Mutating a minibinder against a Niabella drilacis thioredoxin-like protein

The target is a thioredoxin-like domain-containing protein from Niabella drilacis.

Target sequence: MSAQAGAQLRVIQPETADSLIRQHPKPALFFVTADWCPYCRLMEQTTLKDQELISCLNQYFYFIRADADEKRPIRFLGRHFSYQPTGVGTGEHAFIRFLFGKRKTAYPALILLSPRGATLFQLNTVTGPGNLLRLLQPFQKPETAHDQGKHSSTGPP

Starting binder: DDEDADETIELGVPAFREGGDGVVADFLDQLDDDDPADARLRRRLEAALREQFPERFAAYEASR

Folding the sequences together gives this model.
């Protein structure tokens, strides 16, 4: 289908990532974005088109686009998140709050979660593919290949 | 923040060079001139584009 185009970034939903993490633990990278955000669109058209980055993300991570204006309920890591209205036409999705924790929201953001939901890093800025690849490198494989406390298969439980 | 703007310029300049006028033009057209950070970024990015690609940038300006 896309024989003449480069690989496409595999974007999945949070619920799909939740299911996949349980079967094949990998960190999840959330790209937090808004349709009205020109910096977000620039990253989508530059950074997220870089073929080395796409290959890395498709192979070692689950990649989720999280929309700042999302209204539908989201389930992730056994938790339920809903949109929280604060007035007519205003509000914040609890999932966006969950991803940012106590920090102010900023778009674009890149937030990497461990398979258990711990924040591994958070970037609140436009980020190029080289910088992102360097930040992702420690999380690609060695510590999580058989992750049950980072022990080889030779130890007792 | 100047570090955020630096990264944006580092993405925008090569995208403009490679015939991606539409990508960078669309980005510039969506900036909010009432936001001081956006206004400063516009000035810096446009200065870099004008310096490095004067004919292509002039065509962009003329089409606005």
């Amino acid at each position: 289908m896309s024989a003449q185009a480069g690989a496409q970034l595999r974007v999945i939903q949070p619920e799909t990532a939740d299911s996949l993490i349980r079967q094949h633990p990998k960190p999840a990278l959330f790209f937090v974005t808004a349709d009205w955000c020109p910096y977000c669109r620039l990253m989508e058209q530059t950074t997220l088109k870089d073929q080395e980055l796409i290959s890395c993300l498709n192979q070692y991570f689950y990649f989720i686009r999280a929309d700042a204006d999302e209204k539908r309920p989201i389930r992730f890591l056994g938790r339920h998140f809903s949109y929280q209205p604060t007035g007519v036409g205003t509000g914040e999705h609890a999932f966006i709050r969950f991803l940012f924790g106590k920090r102010k929201t900023a778009y674009p953001a890149l937030i990497l979660l461990s398979p258990r939901g711990a924040t591994l890093f958070q970037l609140n800025t436009v980020t190029g593919p080289g910088n992102l690849l360097r930040l992702l490198q420690p999380f690609q494989k060695p510590e999580t290949a058989h992750d049950q406390g980072k022990h080889s298969s030779t130890g007792p439980p | 923040d100047d570090e955020d703007a630096d990264e944006t310029i580092e993405l925008g300049v090569p995208a403009f060079r490679e015939g991606g006028d539409g990508v960078v033009a669309d980005f510039l057209d969506q900036l909010d001139d009432d936001d001081p950070a956006d206004a400063r970024l516009r000035r810096r990015l446009e200065a870099a584009l004008r310096e490095q690609f004067p004919e292509r940038f002039a065509a962009y300006e003329a089409s606005r």

Every structure and binding outcome described here is a computed prediction, not a measurement.

What happens if the starting binder takes F27Y in helix 2 and D38S in helix 3? Predicted affinity falls sharply. The binder's Phe27 originally lies against the target's Pro38, Tyr39 and Leu42, while its Asp38 hydrogen-bonds to that same tyrosine. The variant cannot be placed reliably on the target. A hydroxyl added among nonpolar neighbours could be responsible, as could the lost carboxylate, and the starting design remains the incumbent.

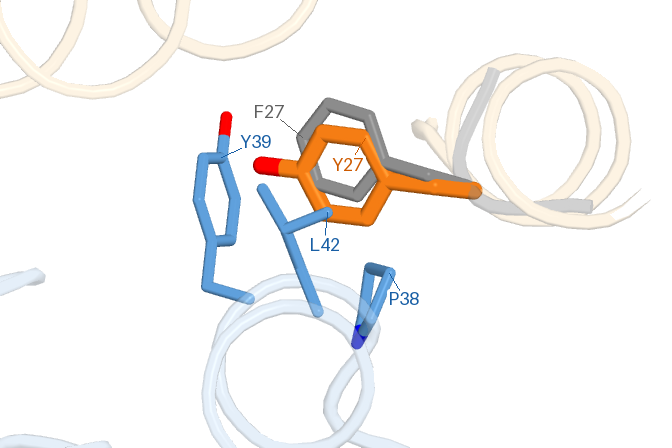
F27Y is overlaid on the earlier pose, with the old side chain gray, the new one orange, and target Pro38, Tyr39 and Leu42 blue. Each close-up shows one of several predicted models, with close polar atoms joined by dashes; the text counts only contacts that most of the models share.

How does the binder fare with D38T and L41F, both in helix 3? It is far inferior by the score. In the incumbent, Asp38 and Leu41 both meet the target's Tyr39, through a hydrogen bond and nonpolar contact respectively. No dependable binding mode emerges for the variant. Threonine may miss the bond, or phenylalanine may crowd the tyrosine.

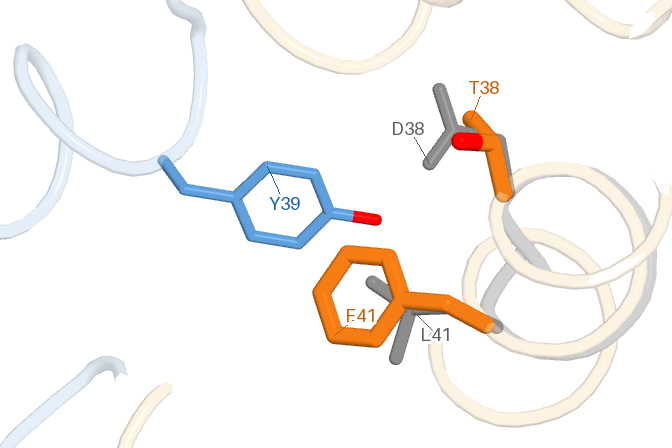
L41F and D38T are superimposed on the earlier pose beside target Tyr39.

What about two prolines, E3P and D4P, at the start of helix 1? Predicted affinity rises, and this variant becomes the incumbent. The binder's Glu3 has no lasting target contact, its Asp4 hydrogen-bonds to the target's Thr125, and neither proline engages the target steadily. The contacts therefore do not explain the gain. Proline is often tolerated in a helix's first turn and may stiffen it here.

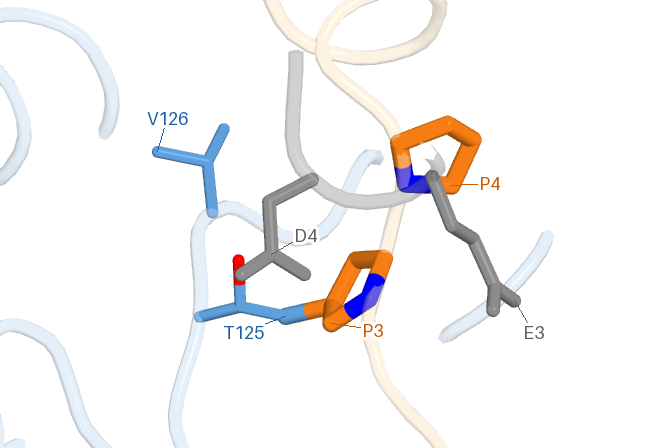
D4P and E3P appear with target Thr125 and Val126.

Where does L41V, alone in helix 3, take the design? Predicted affinity is higher, and the mutation is kept. Valine touches the target's Tyr39 just as leucine does, but other contacts rearrange: binder Leu11 now reaches target Leu42, binder Leu31 reaches target Pro38, and binder Thr8 leaves target Tyr39. The shorter side chain plausibly lets the rest of the binder settle more snugly.

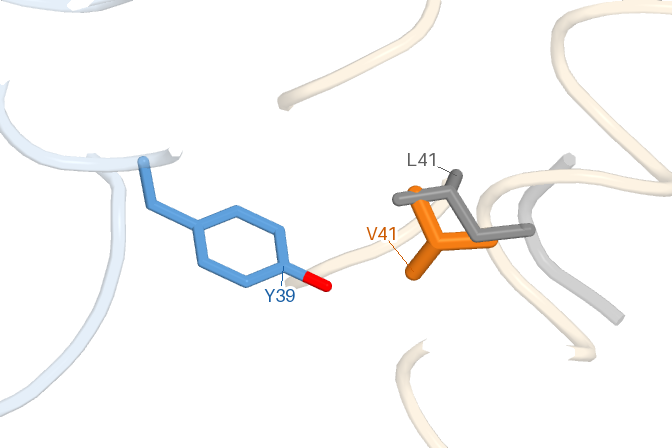
L41V is shown next to target Tyr39.

What follows from E7N and A15S in helix 1? Predicted affinity is much lower. The incumbent's Glu7 rests along the target's loop at Val126 and Thr127 and hydrogen-bonds to its Asn131 and the backbone of its Gly128, while binder Ala15 grazes target Thr46. The variant has no trustworthy placement. Asparagine has less reach than glutamate, and both new residues favor helices less than those they replace, so either mutation could contribute.

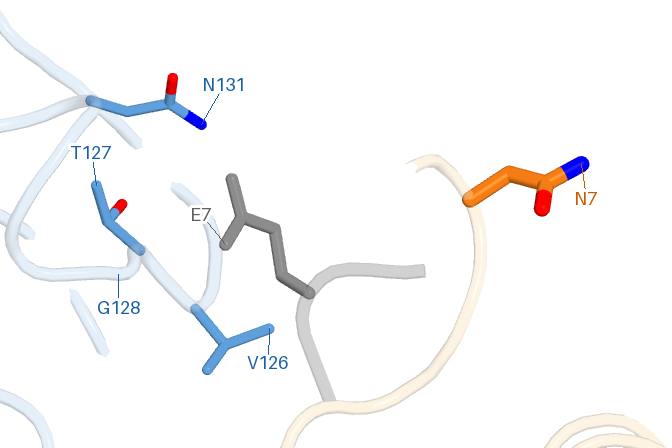
E7N is overlaid on the earlier pose with target Val126, Thr127, Gly128 and Asn131.

How do E7L in helix 1 and Q30V in helix 2 compare with the incumbent? The variant is inferior by the score, and it sits differently. Binder position 7 gives up the target's loop to brush its Gln45, while position 30 moves from the target's Pro38 to its Val126. Replacing polar side chains with greasy ones may encourage a competing orientation.

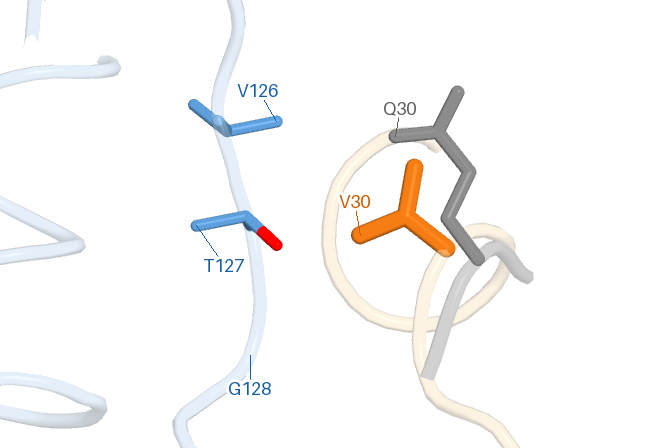
Q30V appears with target Val126, Thr127 and Gly128, the old binder laid onto the new pose.

What do two new charges do, T8K in helix 1 and V23D in helix 2? Predicted affinity falls a long way. The incumbent's Thr8 touches target Leu42, and its Val23 leans on target Gln45. The variant docks another way, with Lys8 lacking a regular partner and Asp23 just skimming the target's Tyr39. Charged groups are costly to take out of water, which may make them a poor match for these sites.

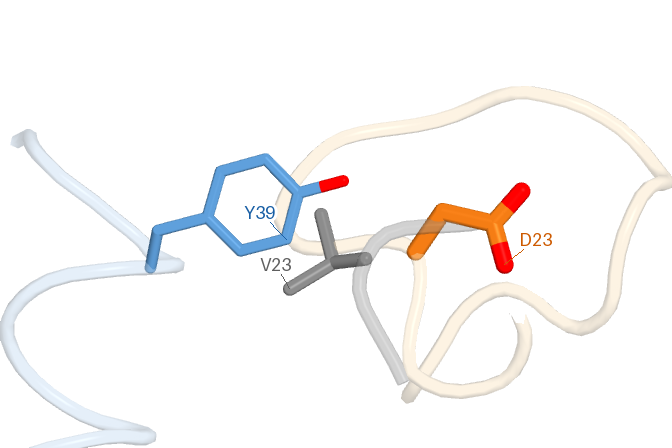
V23D is drawn near target Tyr39, with the old binder fitted to the new pose.

And if E7A in helix 1 comes with E61L in helix 4? This variant is superior by the score and takes over as the incumbent. Binder Ala7 keeps the contact with target Val126 but gives up glutamate's hydrogen bonds and its contact with target Thr127. Binder position 61 has no steady partner on the target before or after. Alanine's liking for helices or the reduced negative charge might help, though neither mutation can be credited alone. Those hydrogen bonds, at least, appear dispensable.

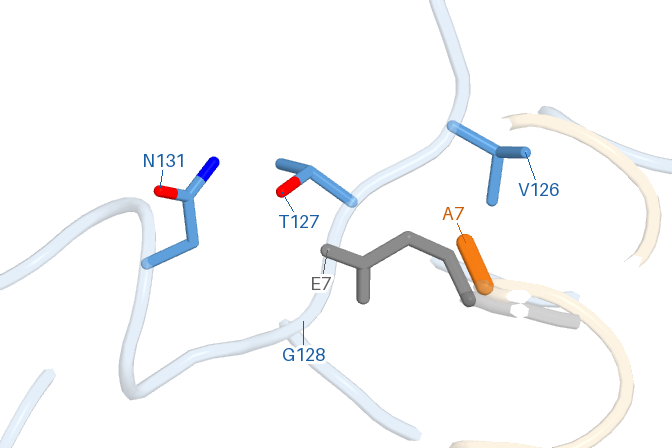
E7A is shown with target Val126, Thr127, Gly128 and Asn131.

What does Q30W do in helix 2? Predicted affinity falls steeply. The incumbent's Gln30 sits against the target's Pro38 and by now also hydrogen-bonds to its Arg41. With tryptophan, the complex is too uncertain to read. The indole has no counterpart to glutamine's carbonyl oxygen for accepting a bond from arginine, and it may also be too bulky.

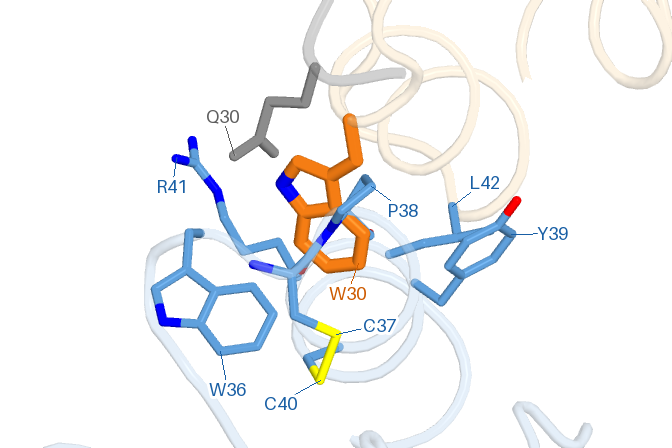
Q30W is overlaid on the earlier pose along target Trp36 through Leu42, including Pro38 and Arg41.

How about two serines, A15S in helix 1 and D26S in helix 2? The result is far inferior by the score. The binder's Ala15 and Asp26 only skim the target's Thr46 and Gln45, respectively. Yet the variant adopts another orientation, with Ser15 making no steady contact and Ser26 grazing target Tyr39. Such faint contacts explain little, and the cause may lie within the binder's own helices.

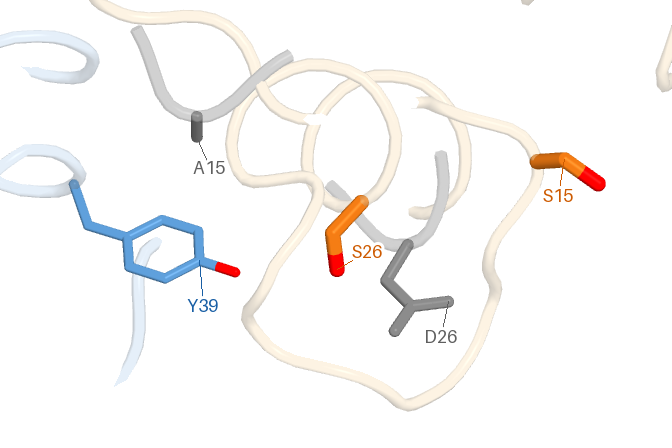
D26S and A15S appear with target Tyr39, the old binder superimposed on the new pose.

What comes of V23F by itself in helix 2? Predicted affinity is far lower. Where the binder's valine meets target Gln45, phenylalanine spreads across the target's Arg41, Leu42 and Gln45, and the binder shifts. The ring probably wins its extra contacts at the expense of the overall fit, so touching more of the target is no guarantee of improvement.

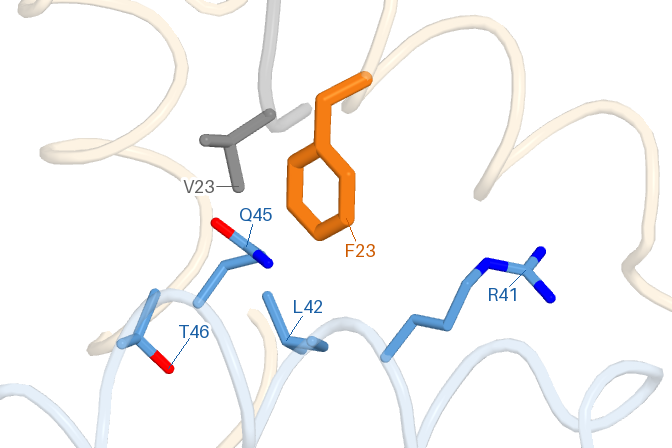
V23F is shown among target Arg41, Leu42, Gln45 and Thr46.

How does the design respond to A7T and L11F in helix 1? Predicted affinity falls heavily. The incumbent's Ala7 touches target Val126, and its Leu11 nestles among target Leu42, Thr46 and Gly128. The variant is arranged differently, and neither new residue holds a contact. Both mutations add bulk, perhaps more than this side of the helix can fit against the target.

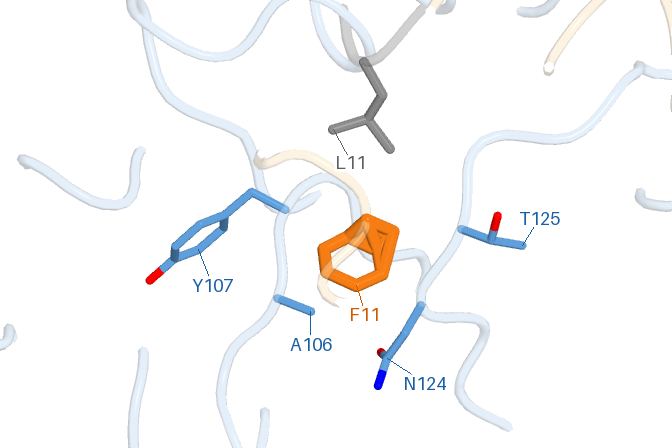
L11F is drawn with target Ala106, Tyr107, Asn124 and Thr125, the old binder laid onto the new pose.

What if helix 2 carries both V23I and F27Q? By the score, the variant is greatly inferior. The incumbent's Val23 meets target Gln45 and its Phe27 covers target Pro38, Tyr39 and Leu42, whereas the variant finds no convincing position. A flexible, polar glutamine seems a poor substitute for a broad nonpolar ring, although isoleucine may share the blame.

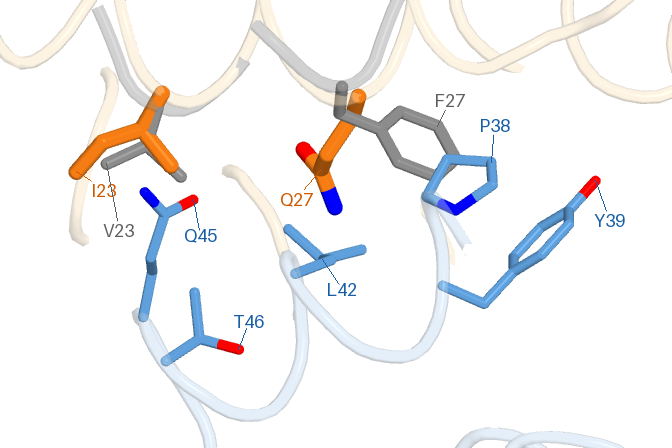
F27Q and V23I are overlaid on the earlier pose with target Pro38, Tyr39, Leu42, Gln45 and Thr46.

What is the effect of D38I alone in helix 3? Predicted affinity is much lower. The binder's Asp38 both touches and hydrogen-bonds to the target's Tyr39, and with isoleucine no reliable complex is predicted. Isoleucine's side chain cannot form that bond. Taken with the earlier paired mutations to serine and threonine, this suggests that the carboxylate is especially well suited to the tyrosine.

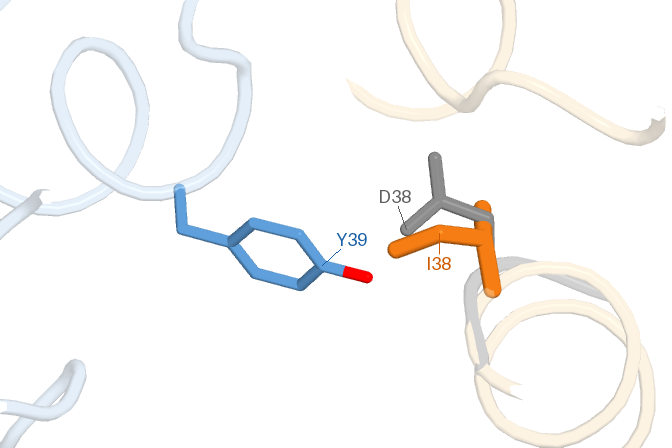
D38I is superimposed on the earlier pose beside target Tyr39.

Where do V23H and F27Y, together in helix 2, leave the design? They leave it far inferior by the score. The contacts of binder Val23 with target Gln45, and of binder Phe27 with target Pro38, Tyr39 and Leu42, give way to an uncertain placement. Both replacements are larger and more polar. Tyrosine at binder position 27 has now featured in two poor variants, which casts suspicion on it without isolating it.

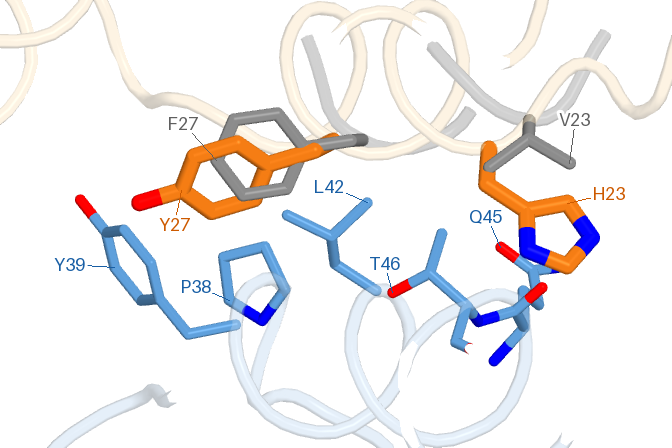
F27Y and V23H are laid onto the earlier pose near target Pro38, Tyr39, Leu42, Gln45 and Thr46.

What happens with two smaller side chains, L11A in helix 1 and Q30S in helix 2? Predicted affinity falls by a wide margin. Binder Ala11 still touches target Leu42 but loses leucine's reach to target Thr46 and Gly128. Binder Ser30 stays against target Pro38 but lacks glutamine's hydrogen bond to target Arg41. The interface thins in both places, and either loss could matter.

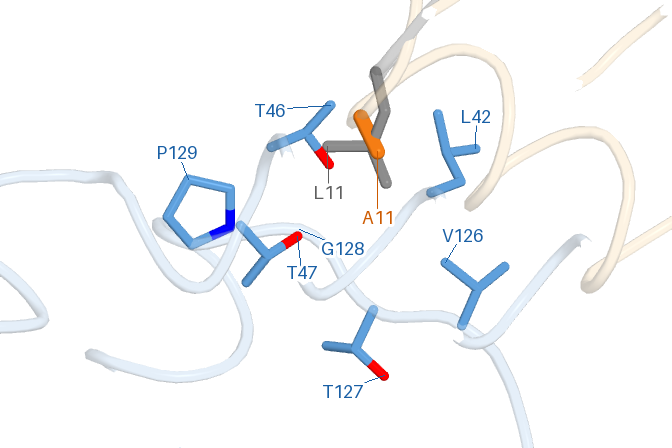
L11A is shown with nearby target residues, including Leu42, Thr46 and Gly128.

How does V23I behave on its own in helix 2? Predicted affinity is far lower. The binder takes a different orientation, with Ile23 against the target's Tyr39 instead of valine's partner, Gln45. A single extra methylene is enough, which suggests a tight limit on size here. It also means the earlier loss with V23I and F27Q cannot be pinned on glutamine alone.

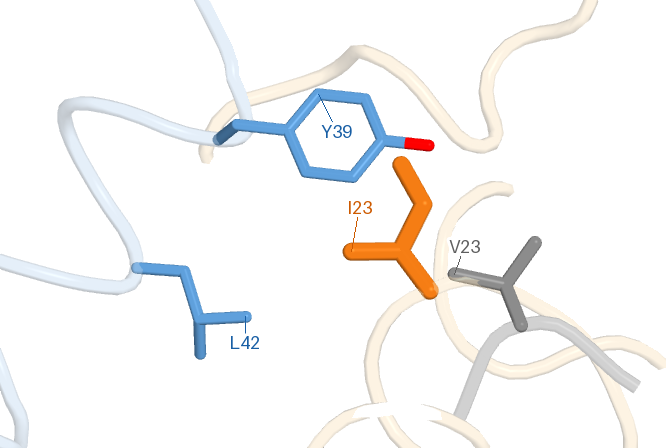
V23I appears with target Tyr39 and Leu42, the old binder fitted to the new pose.

What do A15I in helix 1 and F27R in helix 2 produce? The variant is markedly inferior by the score. The incumbent's Ala15 lightly brushes target Thr46, and its Phe27 lies over target Pro38, Tyr39 and Leu42, but the variant's contacts cannot be assigned with confidence. Arginine would bring a charge to a largely nonpolar patch, and isoleucine might crowd its edge.

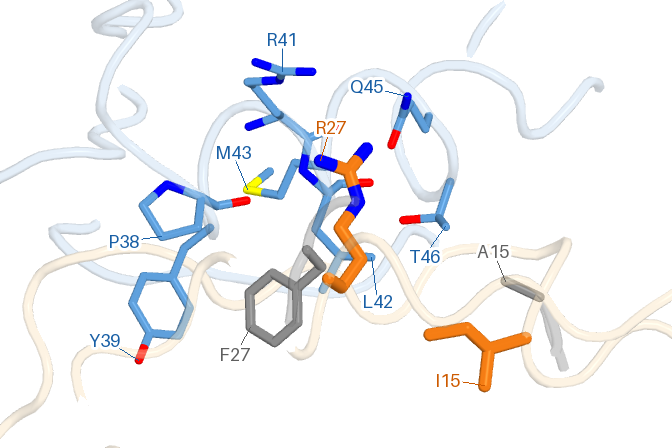
F27R and A15I are overlaid on the earlier pose with target residues including Pro38, Tyr39, Leu42 and Thr46.

The best design overall carries E3P, D4P, E7A, L41V and E61L. Its predicted affinity is far higher than that of the starting binder, and its interface is modelled with confidence.

Final binder: DDPPADATIELGVPAFREGGDGVVADFLDQLDDDDPADARVRRRLEAALREQFPERFAAYLASR

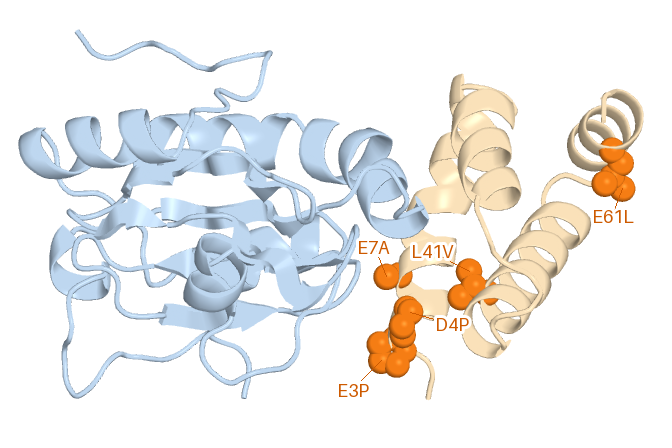
The whole final complex is shown with the target pale blue, the binder pale orange and the side chains that differ from the start as orange spheres.

What, then, does this target want from a binder? The predictions favor a closely fitted, mostly nonpolar surface over the target's helical Pro38, Tyr39 and Leu42. The binder's Phe27 spans that patch, supported by its Leu31 and Thr8, and at its position 41 valine is preferred to leucine against target Tyr39. Binder Leu11 bridges target Leu42, Thr46 and Gly128, while a small Ala7 suffices beside target Val126. Valine is favored over every alternative tried at binder position 23, opposite target Gln45. The favored polar partners are binder Asp38 for target Tyr39 and binder Gln30 for target Arg41.

The clearest warnings come from single mutations: the predictions disfavor enlarging the binder's Val23, putting tryptophan in place of its Gln30, and trading its Asp38 for isoleucine. Paired mutations argue, less directly, against polar or charged replacements for its Phe27, resizing its Leu11, altering its Ala15, and adding charge at its positions 8 and 23. The predicted gains come from variants that preserve the central contacts while trimming side chains around them or changing residues near the binder's ends.